The target is an antibiotic biosynthesis monooxygenase from Paenisporosarcina.

Target sequence: MIIIHAKFQLQADQEQAFLEEIRQLITGSRAESANFSYDLMKDTENEYVYTMVEVWADLAGVESHNKSDHYISFVGKAPQYLARPLDVKVYESKEI

Starting nanobody, numbered sequentially along the chain: QVQLQESGGGLVQAGGSLRLSCAASGRIDFIVRMGWYRQAPGKERELVATIILGGMIFYADSVRGRFTIARDNAKNTVYLQMNSLNPEDTAVYYCNAGVFSSRRGSNYDYWGQGTQVTVSS

All structures and binding effects here are computed predictions, not experimental measurements.

## Design 1: I52Y, M56W, I57F, N107W

Four binder residues become aromatic. In CDR2, I52 rests on target L86 and V88, M56 lies against target F74, V75, A78, P79 and L86, and I57 grazes target P79. In CDR3, N107 contacts target K89 and hydrogen-bonds to the backbone of V90.

According to the structural model, these swaps greatly decrease binding. The nanobody cannot be placed reliably, perhaps because so many rings crowd the interface, and the starting design stays.

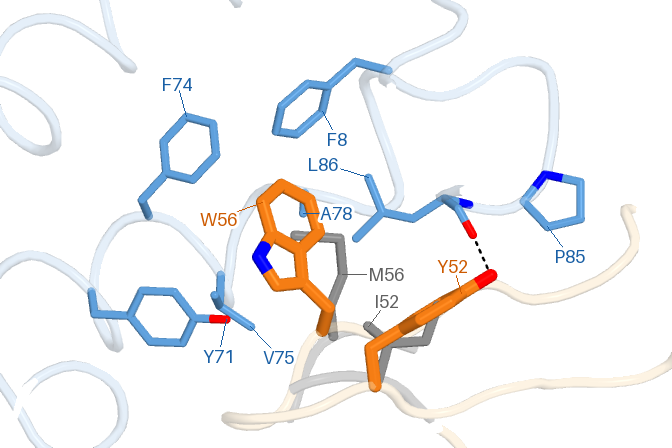
M56W and I52Y near target F8, Y71, F74 and L86, with old side chains gray, new ones orange and target residues blue. In every panel, a dashed line is a polar contact in that particular model; the text goes by what most predictions agree on, which may be fewer bonds.

## Design 2: I52T

Binder I52, which lies against target L86 and V88, becomes a smaller, more polar threonine.

This variant is predicted to be a stronger binder than the starting design, and I52T is carried forward. T52 keeps only L86, while binder M56 gains target L82. Binder F30 loses target V62 and E63, and binder L53 loses its backbone hydrogen bond to target Y71. The smaller residue may let CDR2 settle differently, though the contacts alone do not explain the gain.

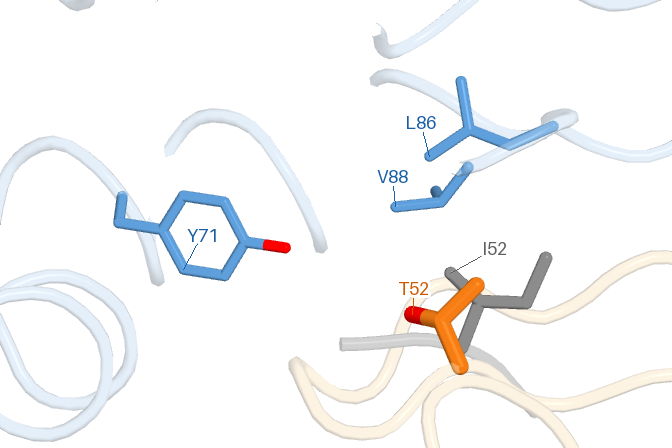
I52T with target Y71, L86 and V88.

## Design 3: L53Q, F58Y, F100K, S102H

Binder F58 in CDR2 covers the target loop from L82 to P85, and F100 in CDR3 lies on target V90, Y91 and E92. Binder L53 and S102 only brush target N66 and E92, respectively.

In silico, affinity falls far below that of the best design so far. No dependable pose emerges. Adding a hydroxyl at 58 and a charge at 100 could spoil two hydrophobic contacts, but neither swap is isolated.

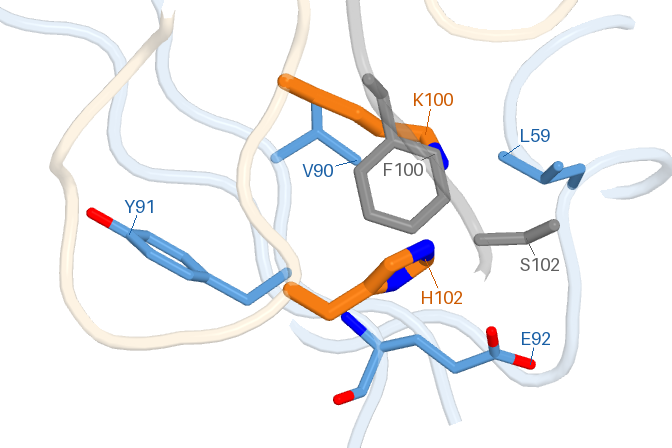
F100K and S102H, overlaid on the earlier design's pose, with target L59, V90, Y91 and E92.

## Design 4: R33E, F58L, S101D, N107S

Binder R33 in CDR1 and S101 in CDR3 have no stable contacts. F58 covers the target's L82–P85 loop, and N107 meets target K89 and V90.

Predicted affinity after these swaps stands far below that of the best design so far. Binder S107 hydrogen-bonds to the target V90 backbone, and binder D109 gains a salt bridge with target K89. E33 skims the target and D101 stays clear. L58 reaches target P79 and P85 but loses L82 through R84, a loss the new polar contacts may not offset.

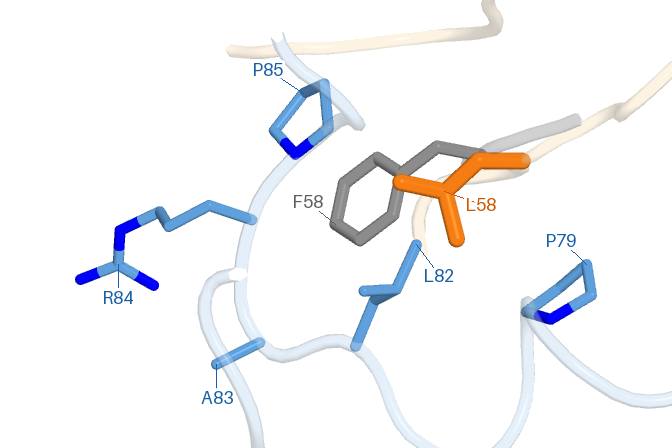
F58L with target P79 and L82 through P85.

## Design 5: D29E, L53G, G98E, N107S

Binder D29 in CDR1 and G98 in CDR3 make no lasting contacts, and L53 grazes target N66. N107 lies on target K89 and V90, with a hydrogen bond to the V90 backbone.

The modelled interaction gains strength over the best design so far, and all four swaps are carried forward. E98 forms a salt bridge with target K89, while S107 only brushes V90. E29 stays clear and G53 still grazes N66. Binder F30 regains target V62 and E63, and F100 regains target L59. The charge pair is a plausible contributor, but the credit belongs to the set.

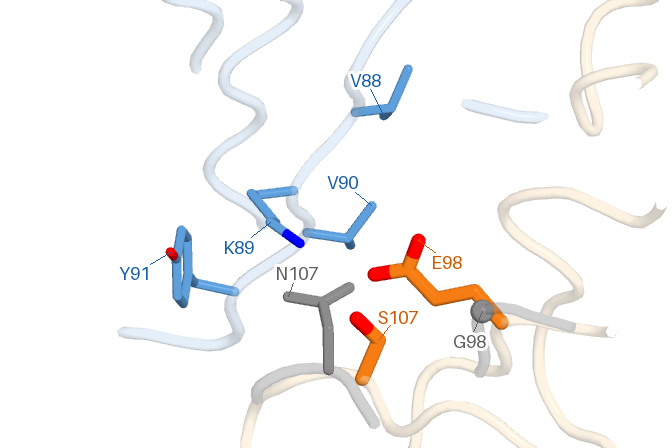
N107S and G98E with target V88 through Y91.

## Design 6: G54S, F58I, E98L, F100K

Binder G54 in CDR2 skims target N66, Y71 and V75. F58 covers the target's L82–P85 loop, E98 pairs with target K89, and F100 spans target L59 and V90–E92.

Predicted binding worsens sharply, and the model finds no convincing placement. Removing both rings and the salt bridge probably leaves too little to hold the nanobody.

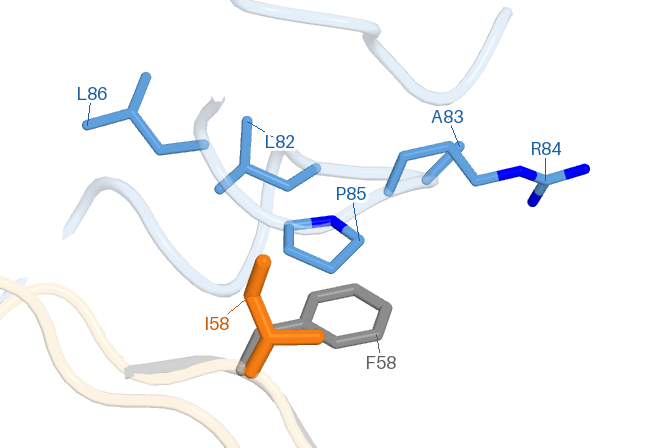
F58I, overlaid on the earlier design's pose, with target L82 through L86.

## Design 7: M56N, I57W, F100Y, S106I

Binder M56 nestles among target F74, V75, A78, P79, L82 and L86, while I57 grazes P79. In CDR3, F100 spans target L59 and V90–E92, and S106 rests on target Y91.

According to the model, these swaps greatly decrease binding. W57 leans on P79, and Y100 keeps the ring's contacts while adding a hydrogen bond to E92. However, I106 leaves Y91 and N56 retains only L86. A short, polar asparagine seems a poor match for this hydrophobic patch, though it is not tested alone.

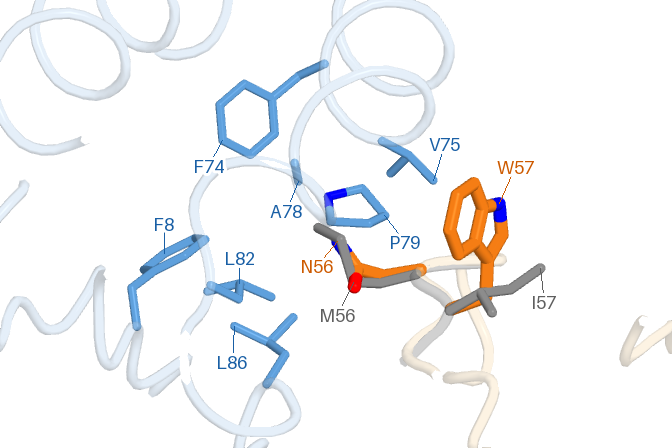
M56N and I57W with target F74, V75, A78, P79, L82 and L86.

## Design 8: T50M, F58L, F100Y, G105L

Binder T50 in CDR2 brushes target P85, and F58 covers the loop around it. F100 spans target L59 and V90–E92, and G105 in CDR3 makes a backbone-to-backbone hydrogen bond with E92.

This variant is expected to be a far weaker binder than the best design so far. Its position on the target is uncertain, so contacts cannot show which swap is responsible.

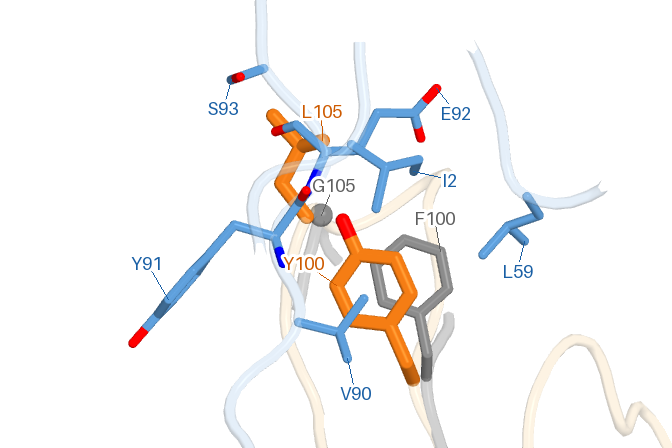
F100Y and G105L, overlaid on the earlier design's pose, with target I2, L59 and V90 through S93.

## Design 9: F100M

Binder F100, which bridges target L59 and the V90–E92 strand, becomes a flexible methionine.

In silico, affinity declines relative to the best design so far. M100 holds only V90. Binder G54 gains a backbone hydrogen bond to target Y71, but F30 loses target E63 and M56 loses target P79 and L82. A broad, flat ring appears to span this site better than a slender hydrophobic chain.

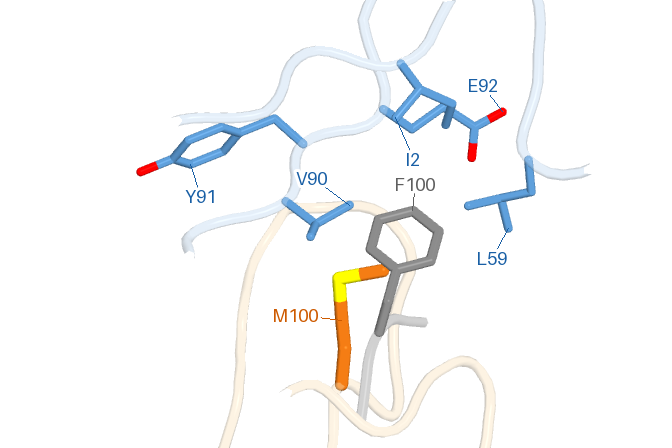
F100M with target I2, L59, V90, Y91 and E92.

## Design 10: G54I, I57W, E98D, G105V

Binder G54 skims target N66, Y71 and V75, and I57 grazes target P79. E98 pairs with target K89, and G105 bonds to the target E92 backbone.

Computed affinity stands far below that of the best design so far. I54 presses against N66 and Y71, and W57 against P79, but the salt bridge and backbone bond both disappear. Aspartate may be too short to pair with K89, and branched residues may strain the loops where glycines sat.

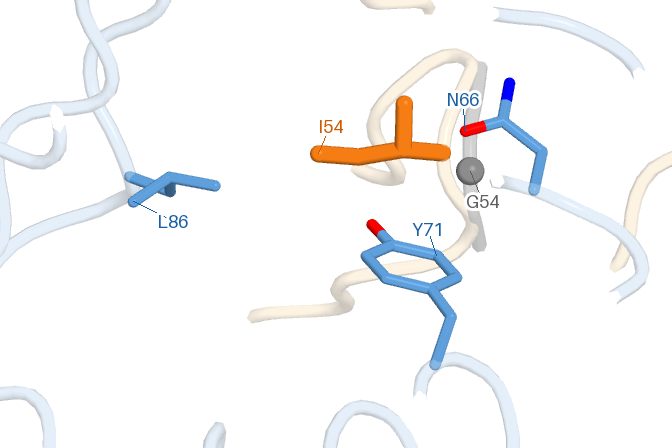
G54I with target N66, Y71 and L86.

## Design 11: S106F

Binder S106, resting on target Y91, becomes a phenylalanine.

The modelled interaction keeps about the strength of the best design so far, and the swap is not kept. F106 only brushes target V90 and Y91, suggesting that the ring finds no pocket to fill.

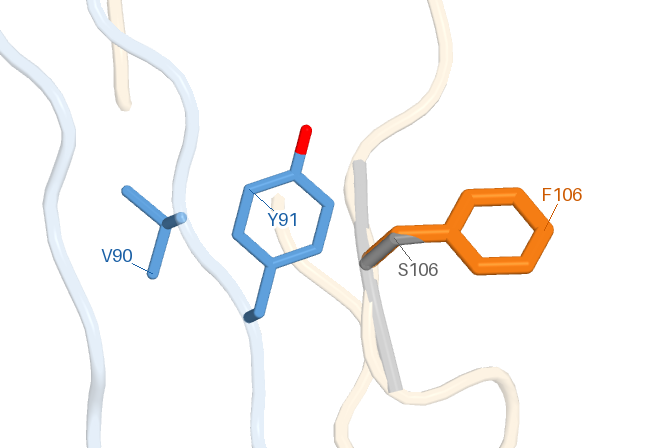
S106F with target V90 and Y91.

## Design 12: S106V

The same binder serine, against target Y91, becomes a small, branched valine.

Predicted binding holds, and S106 stays. V106 has no stable contact with the target, so the serine's contact with Y91 probably contributes little.

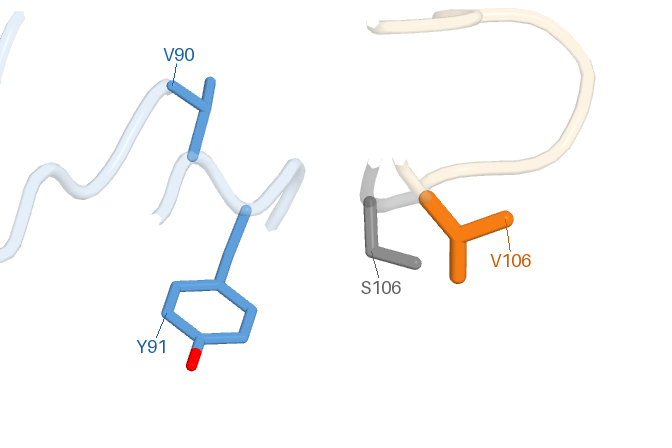
S106V with target V90 and Y91.

## Design 13: G54F

Binder G54, in light contact with target N66, Y71 and V75, takes on an aromatic ring.

According to the model, G54F greatly decreases binding. Yet F54 reaches target I4, V62, N66, Y71 and V88 and makes a backbone hydrogen bond to Y71, while binder F30 loses V62. The contacts do not explain so large a drop. CDR2 may need glycine's backbone freedom, which would also fit the designs carrying serine or isoleucine here.

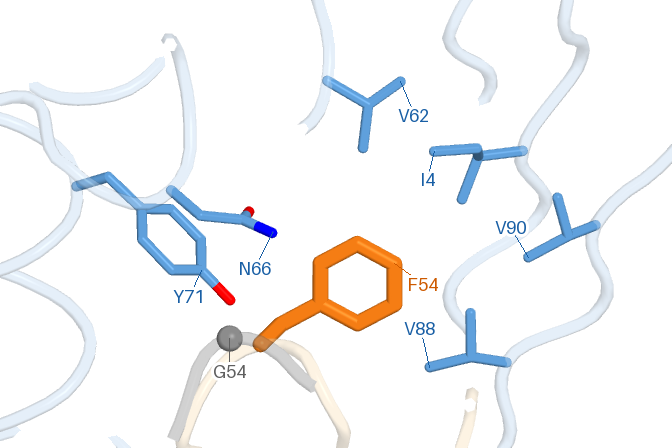
G54F with target I4, V62, N66, Y71, V88 and V90.

## Design 14: T50F

Binder T50, which just reaches target P85, becomes a phenylalanine.

This variant is predicted to be a much weaker binder than the best design so far. F50 sits against P85, but binder T52 loses target L86 and M56 loses target F74 and L82. The extra bulk probably props CDR2 away from its hydrophobic patch.

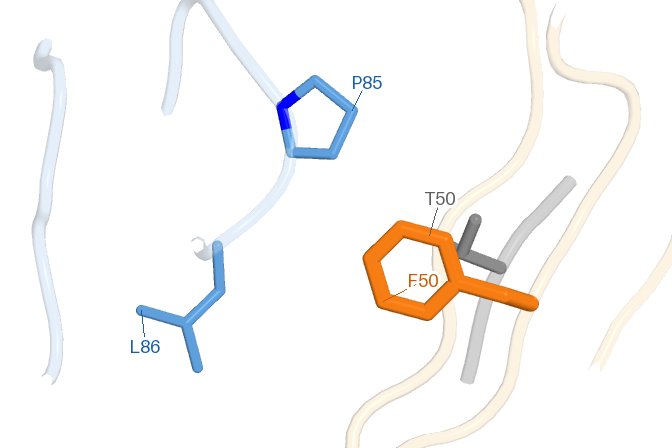
T50F with target P85 and L86.

## Design 15: G105K

Binder G105, whose backbone hydrogen-bonds to that of target E92, becomes a lysine.

In silico, affinity is on par with the best design so far, which stays. K105 keeps the bond and lies along E92 without forming a salt bridge, while binder M56 loses target P79. The backbone seems to matter more here than an added charge.

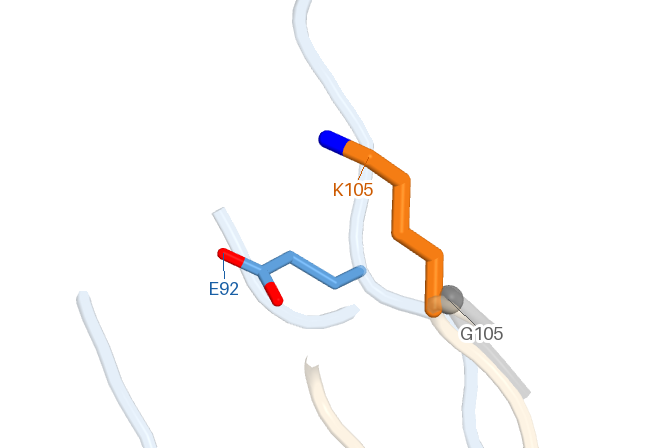
G105K with target E92.

## Design 16: F58D

Binder F58, covering target L82, A83, R84 and P85, becomes an aspartate.

Predicted affinity stands far below that of the best design so far, and no reliable complex emerges. Despite the nearby R84, a small acid apparently cannot replace a ring on this largely nonpolar loop.

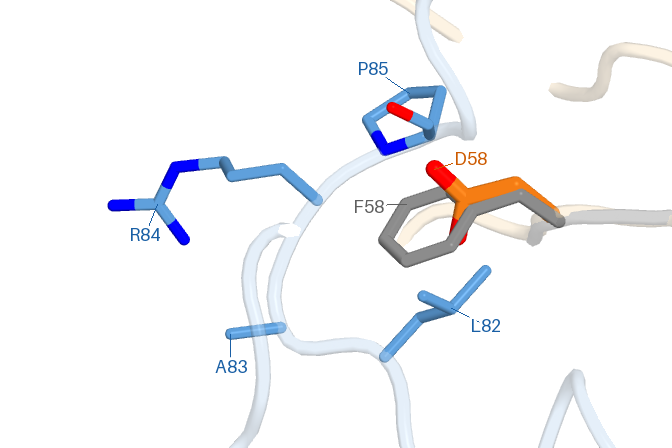
F58D, overlaid on the earlier design's pose, with target L82 through P85.

## Design 17: E29D

Binder E29, which has no lasting target contact, returns to its original aspartate.

The modelled interaction is about as strong as that of the best design so far, and E29 stays. D29 only grazes target L59 and E63. This suggests that D29E contributes little to the gain in design 5.

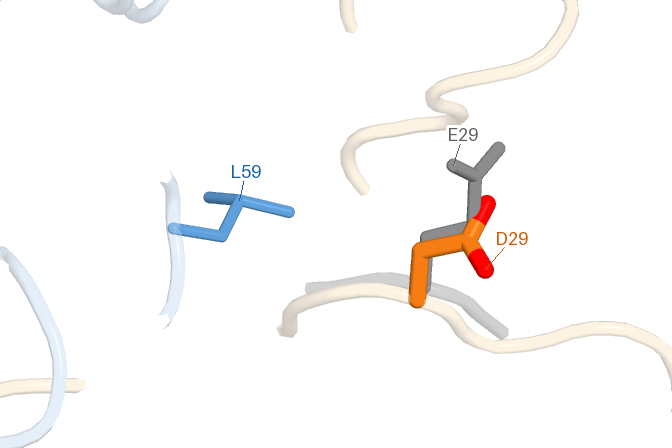
E29D with target L59.

## Design 18: S107A

Binder S107, which brushes target V90, loses its hydroxyl.

Predicted binding holds, and the swap is not kept. A107 brushes V90 just as lightly, so the hydroxyl appears dispensable.

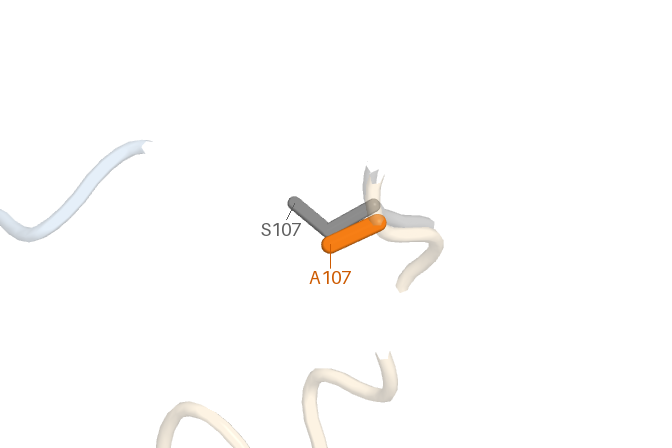
S107A, with no target residue close enough to be drawn.

## Design 19: F58L

Binder F58, over the target's L82–P85 loop, becomes a smaller but still hydrophobic leucine.

According to the model, F58L greatly decreases binding, leaving no trustworthy pose. Hydrophobicity alone seems insufficient, and this swap could account for much of the loss in designs 4 and 8.

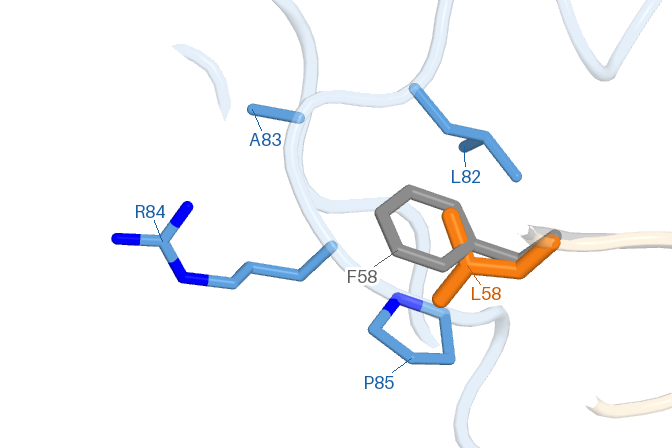
F58L, overlaid on the earlier design's pose, with target L82 through P85.

## What this target wants

The best design overall is design 5, carrying D29E, I52T, L53G, G98E and N107S. It is predicted to bind far better than the start, with a confidently modelled interface.

Final sequence: QVQLQESGGGLVQAGGSLRLSCAASGRIEFIVRMGWYRQAPGKERELVATITGGGMIFYADSVRGRFTIARDNAKNTVYLQMNSLNPEDTAVYYCNAEVFSSRRGSSYDYWGQGTQVTVSS

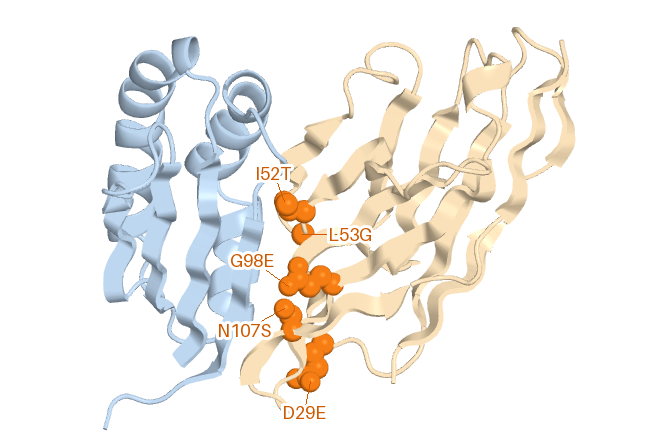
The whole final complex, with the target pale blue, the binder pale orange and side chains that differ from the start as orange spheres.

The predictions favor a largely hydrophobic interface held by two binder phenylalanines. F58 covers the target's L82–P85 loop, and every design replacing it fares far worse. F100 joins target L59 to the V90–E92 strand, where methionine falls short. They also favor keeping binder M56 in the hydrophobic patch around target F74 and L86, although it is only changed alongside other residues. Binder F30 on target L59, V62 and E63, V32 on target V88 and V90, and framework L47 on target P85 add nonpolar contacts that are never varied.

Along the target strand, the favored design pairs binder E98 with target K89 and bonds the backbone of position 105 to target E92. Lysine at 105 and the single swaps at 29, 106 and 107 make little predicted difference.

Elsewhere in CDR2, the predictions favor small residues: threonine at 50 and 52, and glycine at 54. They argue against adding bulk there, even when it creates new contacts, and against trading either central ring for a smaller or charged side chain.